Antibody variants against 3-aminobutyryl-CoA ammonia lyase

The site on 3-aminobutyryl-CoA ammonia lyase from Lentzea aerocolonigenes posed a problem of mixed charge. Arginines lay among acidic side chains, exposed loop backbone and a few hydrophobic residues. An antibody covering such a surface displaces water from polar groups and has to compensate for that loss. All structures and outcomes here were computed rather than measured, so every effect on binding is a prediction.

Target sequence: MTTASLRVRIGGEEGHYGGGLVDGARVLKLFGDVLTEITVRTDGDEGLLSEYTEVKFHAPVRPGDFIEARGSVVRETRLRRVVELTAHKVIAARPDKAETAAEVLAEPELVCTATATTVVPREGS

Starting antibody Fv: VH: QVQLVQSGAEVKKPGASVKVSCKASGYTSTNIIINWVRQAPGQGLEWIGWIILKTGFTKYNEKFKGRVTMTRDTSISTAYMELSRLRSDDTAVYYCATDANYTILILAYWGQGTLVTVSS VL: DIQMTQSPSSLSASVGDRVTITCKASQNIDDYLAWFQQKPGKAPKALIYSATNLQSGVPSRFSGSGSGTDFTLTISSLQPEDFATYYCQQVSSPPETFGQGTKLEIK

Structure prediction before any mutation:
Amino acid sequence: MTTASLRVRIGGEEGHYGGGLVDGARVLKLFGDVLTEITVRTDGDEGLLSEYTEVKFHAPVRPGDFIEARGSVVRETRLRRVVELTAHKVIAARPDKAETAAEVLAEPELVCTATATTVVPREGS
Amino acid sequence: QVQLVQSGAEVKKPGASVKVSCKASGYTSTNIIINWVRQAPGQGLEWIGWIILKTGFTKYNEKFKGRVTMTRDTSISTAYMELSRLRSDDTAVYYCATDANYTILILAYWGQGTLVTVSS
Amino acid sequence: DIQMTQSPSSLSASVGDRVTITCKASQNIDDYLAWFQQKPGKAPKALIYSATNLQSGVPSRFSGSGSGTDFTLTISSLQPEDFATYYCQQVSSPPETFGQGTKLEIK
Repeated sequence: MTTASLRVRIGGEEGHYGGGLVDGARVLKLFGDVLTEITVRTDGDEGLLSEYTEVKFHAPVRPGDFIEARGSVVRETRLRRVVELTAHKVIAARPDKAETAAEVLAEPELVCTATATTVVPREGS
Repeated sequence: QVQLVQSGAEVKKPGASVKVSCKASGYTSTNIIINWVRQAPGQGLEWIGWIILKTGFTKYNEKFKGRVTMTRDTSISTAYMELSRLRSDDTAVYYCATDANYTILILAYWGQGTLVTVSS
Repeated sequence: DIQMTQSPSSLSASVGDRVTITCKASQNIDDYLAWFQQKPGKAPKALIYSATNLQSGVPSRFSGSGSGTDFTLTISSLQPEDFATYYCQQVSSPPETFGQGTKLEIK
């Protein structure tokens, strides 16, 4: 099955809700990048996101966290790829210890799950 | 209106290769994924694989792995299916087909078929 | 691989009869099922997509039902031009597979 992953550090400027949390939309942007890699691998094209069928936020994200997104194709039809997406916090910011402190988590923390559908390109461009 | 026109019948000996062409026209709102399906005399339909015309990316039926190659030439809107190391049980009519559009998952447009006969 | 099993393999019926052909998938394919009609010497013709939806230009006497593993094609009032072989196709995952076909003979 085609898979892709991407790990990013969440910058300080990405704070929302008074600076202590990151908007859920940031995680969806990360999922978008993972989906694009998947469609490049399966179709040779950046593809087009058709829909999210489900999006669940399981834990908050803070500036300084390292988030790893993973996608796996779970259904491949001629016209569509259905992808299950997960995002985990793998390194947590620790501003409680020091401004720049961070902790590598022994167990990655599930932050978000989603299911998305992409479409195969249908015209020349 | 999408039209798929295939190359003519072929007679081959065991061990040879055959390359069948499928020229597409009239597809302004039609899916550009070309499928290949074969039918042995008196038998059912067998899916061989598909090719994305725009990018050349393929999906093959594992039954044909190592023997099938699908390619295309976008400048003439033509897909190709090549089957190598032919055997007598490869004798069949080979069809190309494509979906009605990018949302309706059914092979709505079919070529006329290409008979490939493999005999000693 | 997903196996598609059609029944019956053949049947005979009279003009005006109601005809039912079934197709069973070896695993759940949701509604990713297509039906085709094929006459001798011709390419298959699309009838039904997504298990239940009538393809454009297909007479309303044709209908499809089912989801998951069990699917049915119905011809409500058989016409002389309906003499053909009928195939189901699963399109839920590669390799896409067809049923073995049902030959419909008209008396």

Heavy-chain residues carry the prefix H:, light-chain residues carry L:, and target residues have no prefix. Numbering runs sequentially along each chain and follows no antibody scheme.

In the starting model, the target's loop residue R78 was surrounded by binder side chains, forming salt bridges with H:D99 and L:E96. CDR-H2 covered T42 to D45, where a helix runs into a loop, and the light chain met the strand from R75 to T77.

1. The mutation N to Y at position H:35, in CDR-H1, scored far below the starting design and was dropped. H:N35 had hydrogen-bonded to R78 and rested against it. With tyrosine, the antibody could not be placed reliably on the target, so no new contacts could be read. A plausible inference was that the ring was too bulky for the crowded space around the arginine, where a small amide had fitted.

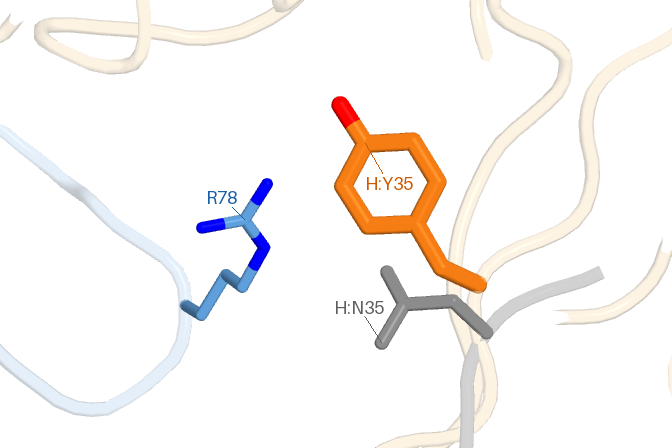
N to Y at position H:35 beside R78, with the old side chain in gray, the new one in orange and the target in blue. Here and below, any dashes link polar atoms that lie close in one sampled model; the text goes by what most predictions agree on, which may be fewer bonds.

2. Changing P to I at position L:94, in CDR-L3, left predicted binding about the same. Isoleucine lay against E76 as proline had, while H:W50 lost its contact with that glutamate. Either nonpolar side chain seemed able to supply this packing, and proline was kept.

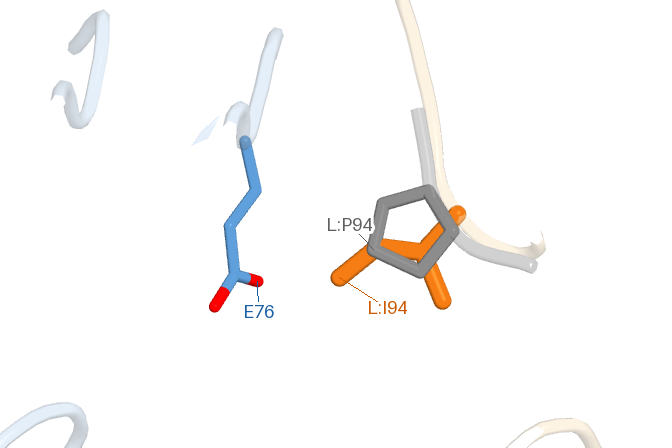
P to I at position L:94, shown with target residue E76.

3. The variant with T to V at position H:103, in CDR-H3, scored about level with the starting design. Both side chains only grazed L79 and R80. Valine has nearly the shape of threonine, with a methyl in place of the hydroxyl, so the hydroxyl probably contributed little. The mutation was not carried forward.

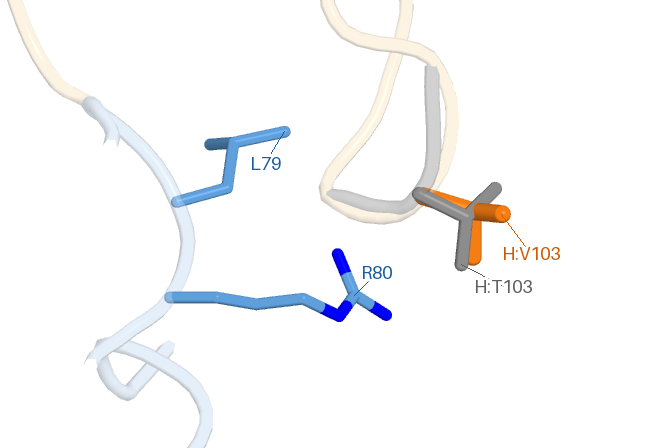
T to V at position H:103, shown with target residues L79 and R80.

4. The mutation L to E at position H:105, also in CDR-H3, was predicted to strengthen binding. Leucine had simply packed against T77, R78 and L79. Glutamate still touched L79, but also hydrogen-bonded to T77 and to the backbone of R78 and L79, and formed a salt bridge with R80. A carboxylate can accept hydrogen bonds from a loop's backbone amides while pairing with a nearby arginine, which likely explained the gain. Elsewhere, the H:T103 backbone bonded to R80 and H:Y102 reached V119, while H:I33 lost V120 and H:W50 lost E76. This variant became the best design so far.

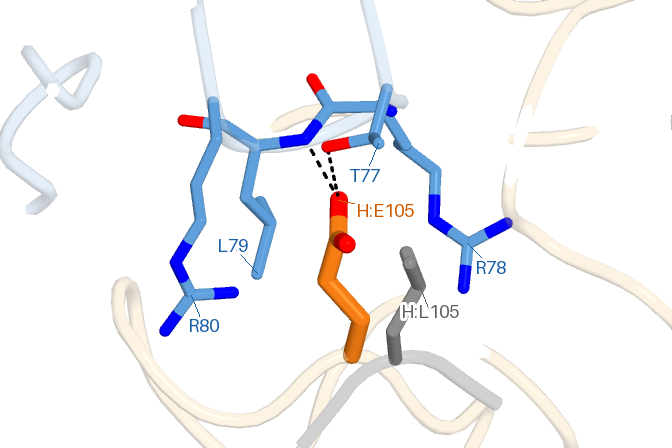
L to E at position H:105, shown with target residues T77, R78, L79 and R80.

5. A variant combining I to Y at position H:33, in CDR-H1, with I to L at position H:52, in CDR-H2, outperformed the best design so far in silico. H:I33 had rested on R78. Tyrosine lay against both R78 and L79 and added hydrogen bonds to D43 and R81. H:L52 kept the contacts of isoleucine with D43 and V120, and H:N31 gained a contact with V120. Tyrosine, with a ring for packing and a hydroxyl that reaches polar groups, offered the more obvious explanation, but neither mutation was tested alone. Both were carried forward.

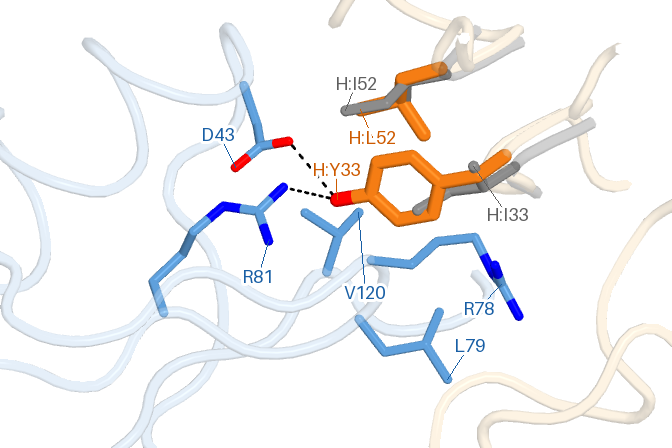
I to Y at position H:33 and I to L at position H:52, shown with target residues D43, R78, L79, R81 and V120.

6. For F to N at position H:57, in CDR-H2, together with A to V at position H:100, in CDR-H3, the predicted effect was strongly negative. Phenylalanine had covered T42, D43 and G44 at the end of the helix, whereas asparagine offered only hydrogen bonding to the T42 backbone. Alanine had brushed R122, and valine made no lasting contact. Packing was also lost between H:I32 and R122, H:W50 and T77, and H:L52 and D43. A small amide may have been a poor substitute for the flat ring, or valine may have disturbed the neighboring loops. Neither mutation was kept.

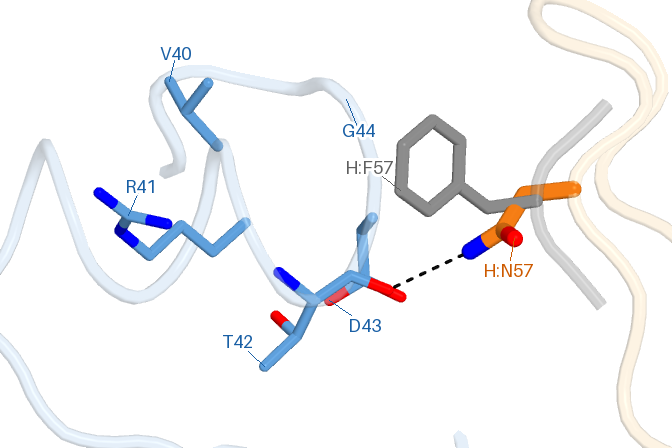
F to N at position H:57, shown with target residues V40 through G44.

7. Shortening I to V at position H:106, in CDR-H3, had an essentially neutral predicted effect. Both residues sat at the fringe of R78, so the missing methyl group apparently had little part in the interface. Isoleucine stayed.

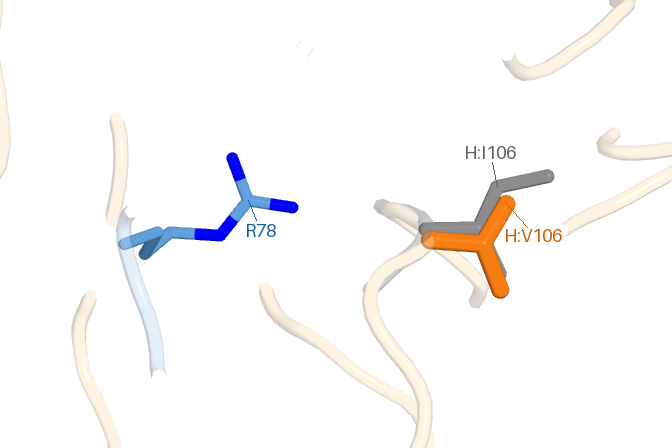
I to V at position H:106, shown with target residue R78.

8. With L to Q at position H:107, in CDR-H3, and Y to Q at position L:32, in CDR-L1, the antibody was expected to be a much weaker binder. H:L107 had packed against R78, and L:Y32 against R75 and T77. The variant gave no trustworthy model of the complex and was set aside. Flexible, polar glutamines may have failed to replace the surfaces on which those arginines rested, although the loss could not be assigned to either position.

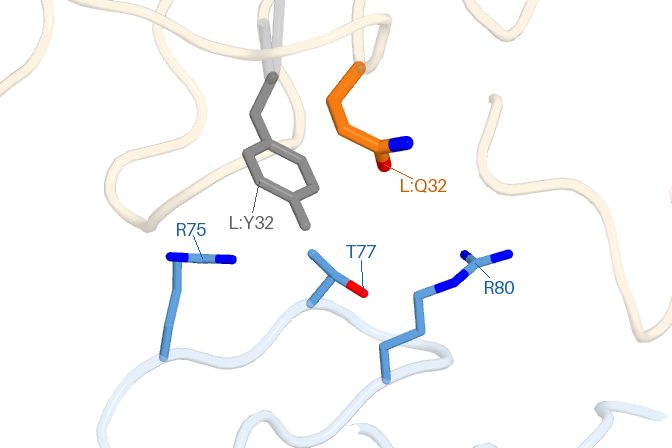
Y to Q at position L:32, shown with target residues R75, T77 and R80.

9. The pair Y to T at position H:102, in CDR-H3, and V to M at position L:91, in CDR-L3, scored above the best design so far. The mutated residues' own contacts did not explain this. Tyrosine had lain against V119, P121 and R122, while threonine only skimmed L79. Valine had been marginally in touch with T77 and R78, and methionine was marginally in touch with T77 alone. New hydrogen bonds appeared in CDR-H1, linking the H:T28 backbone to R122, H:T30 to E123, and H:N31 to the backbone of V120 instead of P121. Meanwhile H:I32 lost its packing against R122, as did H:T55 against D43. Removing the ring might have let CDR-H1 settle onto this target loop, but methionine could also have contributed. Both mutations were adopted.

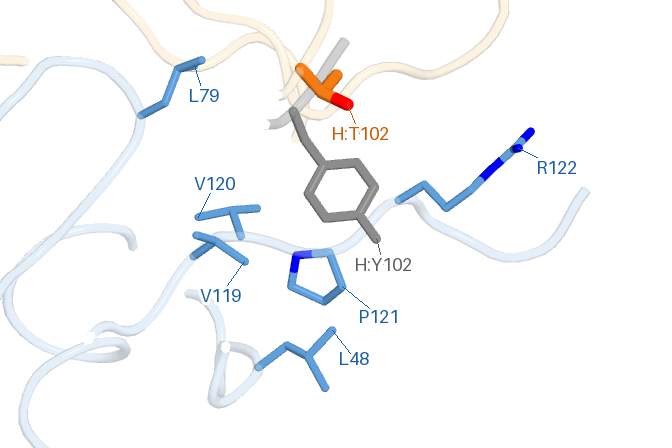
Y to T at position H:102, shown with target residues L48, L79 and V119 through R122.

10. The mutation S to G at position L:92, in CDR-L3, made no appreciable difference in silico. Serine had hydrogen-bonded to R75, and glycine did so through its backbone, which probably made the side chain dispensable. H:W50 lost its contact with E76. Serine was retained.

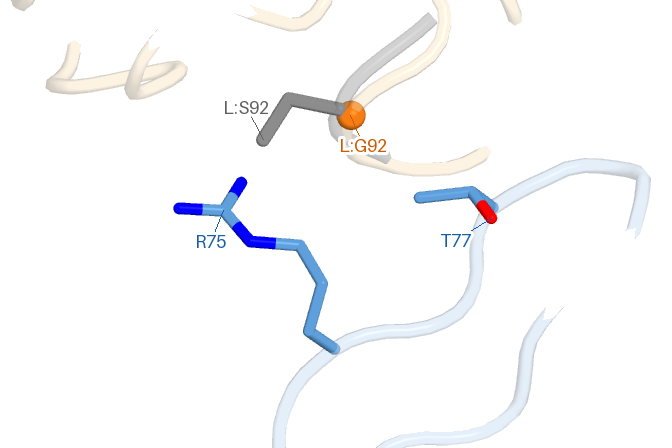
S to G at position L:92, shown with target residues R75 and T77.

11. Combining L to I at position H:107 with I to F at position L:29, in CDR-L1, was predicted to weaken binding greatly. Isoleucine still packed against R78, and neither residue at L:29 held a steady contact with the target, so the direct contacts gave no explanation. Farther away, the hydrogen bonds from H:T28 to R122, H:T30 to E123 and H:N31 to V120 disappeared. H:S29 bonded to E123 instead, H:N31 returned to the P121 backbone, and H:T55 regained its packing against D43. Altered branching beside R78 or added bulk within the light chain may have shifted the fit. Both mutations were discarded.

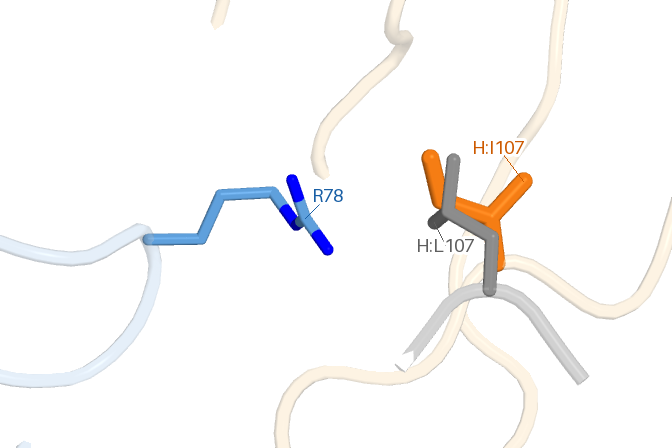
L to I at position H:107, shown with target residue R78.

12. The variant carrying K to N at position H:54, in CDR-H2, and E to Q at position L:96, in CDR-L3, underperformed in silico by a wide margin. Lysine had formed a salt bridge with D45 and a hydrogen bond to the P121 backbone, whereas asparagine found no stable partner. Glutamate had paired with R78, whereas glutamine hardly reached T77 and R78. The CDR-H1 hydrogen bonds to V120, R122 and E123 were lost as well. New packing of H:T102 against R122 and a backbone hydrogen bond between L:S92 and E76 did not compensate. Lost charge pairing was the likely cause, though the share of each mutation remained unknown. Neither was kept.

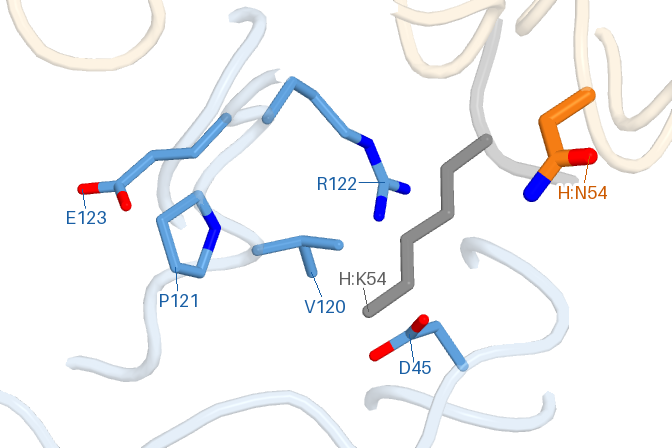
K to N at position H:54, shown with target residues D45 and V120 through E123.

13. The predicted effect of D to F at position L:30, in CDR-L1, was negative. The salt bridge between aspartate and R75 gave way to packing by the ring, and the hydrogen bonds from L:S92 to R75 and from H:T28 to R122 were lost. Aromatic rings can sit well against arginine, but here an opposite charge appeared to serve better. Aspartate stayed.

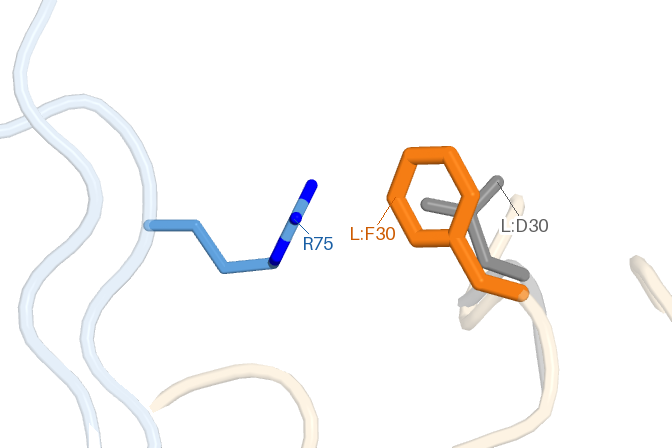
D to F at position L:30, shown with target residue R75.

14. A variant with Y to F at position H:33 and E to T at position H:105 scored far below the best design so far. Phenylalanine kept the packing against R78 and L79 and extended it to V120 and P121, but had no hydroxyl for D43 and R81. Threonine merely touched R78, without glutamate's hydrogen bonds or its salt bridge to R80. H:L52 and H:T102 gained contact with P121, while CDR-H1 lost its hydrogen bonds to V120, R122 and E123. Extra packing apparently could not replace the polar interactions, in agreement with variants 4 and 5, although the two mutations were not separated. The variant was dropped.

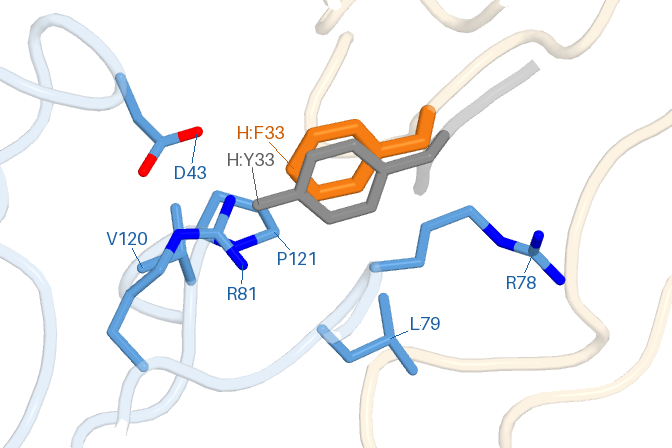
Y to F at position H:33, shown with target residues D43, R78, L79, R81, V120 and P121.

The best design overall was variant 9, which had a confidently modeled interface and was expected to be a much stronger binder than the starting antibody. It carried I to Y at position H:33, I to L at position H:52, Y to T at position H:102, L to E at position H:105 and V to M at position L:91.

Final sequence: VH: QVQLVQSGAEVKKPGASVKVSCKASGYTSTNIYINWVRQAPGQGLEWIGWILLKTGFTKYNEKFKGRVTMTRDTSISTAYMELSRLRSDDTAVYYCATDANTTIEILAYWGQGTLVTVSS VL: DIQMTQSPSSLSASVGDRVTITCKASQNIDDYLAWFQQKPGKAPKALIYSATNLQSGVPSRFSGSGSGTDFTLTISSLQPEDFATYYCQQMSSPPETFGQGTKLEIK

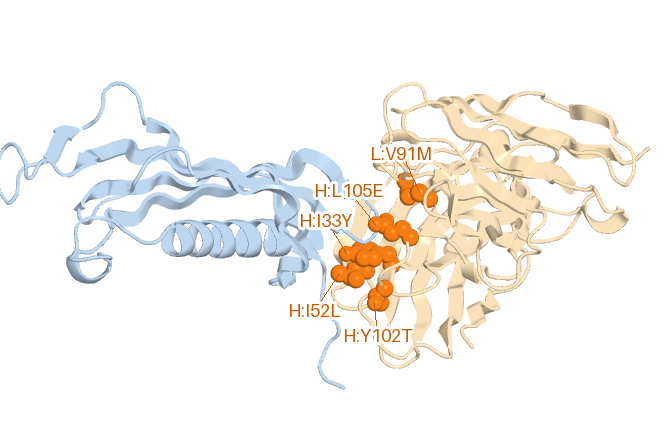
The whole final complex, with the target in pale blue, the binder in pale orange and the side chains that differ from the start as orange spheres.

The predictions favored a binder that enclosed R78 and matched the charges around it. H:D99 and L:E96 supplied acids for that arginine, H:N35 a small hydrogen-bonding partner, and H:W50 and H:L107 packing surfaces. Glutamate at H:105 suited the stretch from T77 to R80, and tyrosine at H:33 combined packing with hydrogen bonds to D43 and R81. Farther out, the favored design held an acid at L:30 for R75, lysines at H:54 and H:59 for D45 and E76, aromatic rings at H:57 and L:32, and small polar CDR-H1 residues along V120 to E123. Of these preferences, only those at H:35, H:105 and L:30 were isolated by single mutations, and the rest came from paired mutations or modeled contacts.

Positions L:92, L:94, H:103 and H:106 tolerated the substitutions tried, without gain. The predictions argued against a bulky ring at H:35, against giving up salt bridges or the polar groups at H:33 and H:105, and against replacing the rings at H:57 and L:32 with amides. They also suggested caution with H:L107 and L:I29, since even a variant that preserved the direct contact with R78 scored far lower.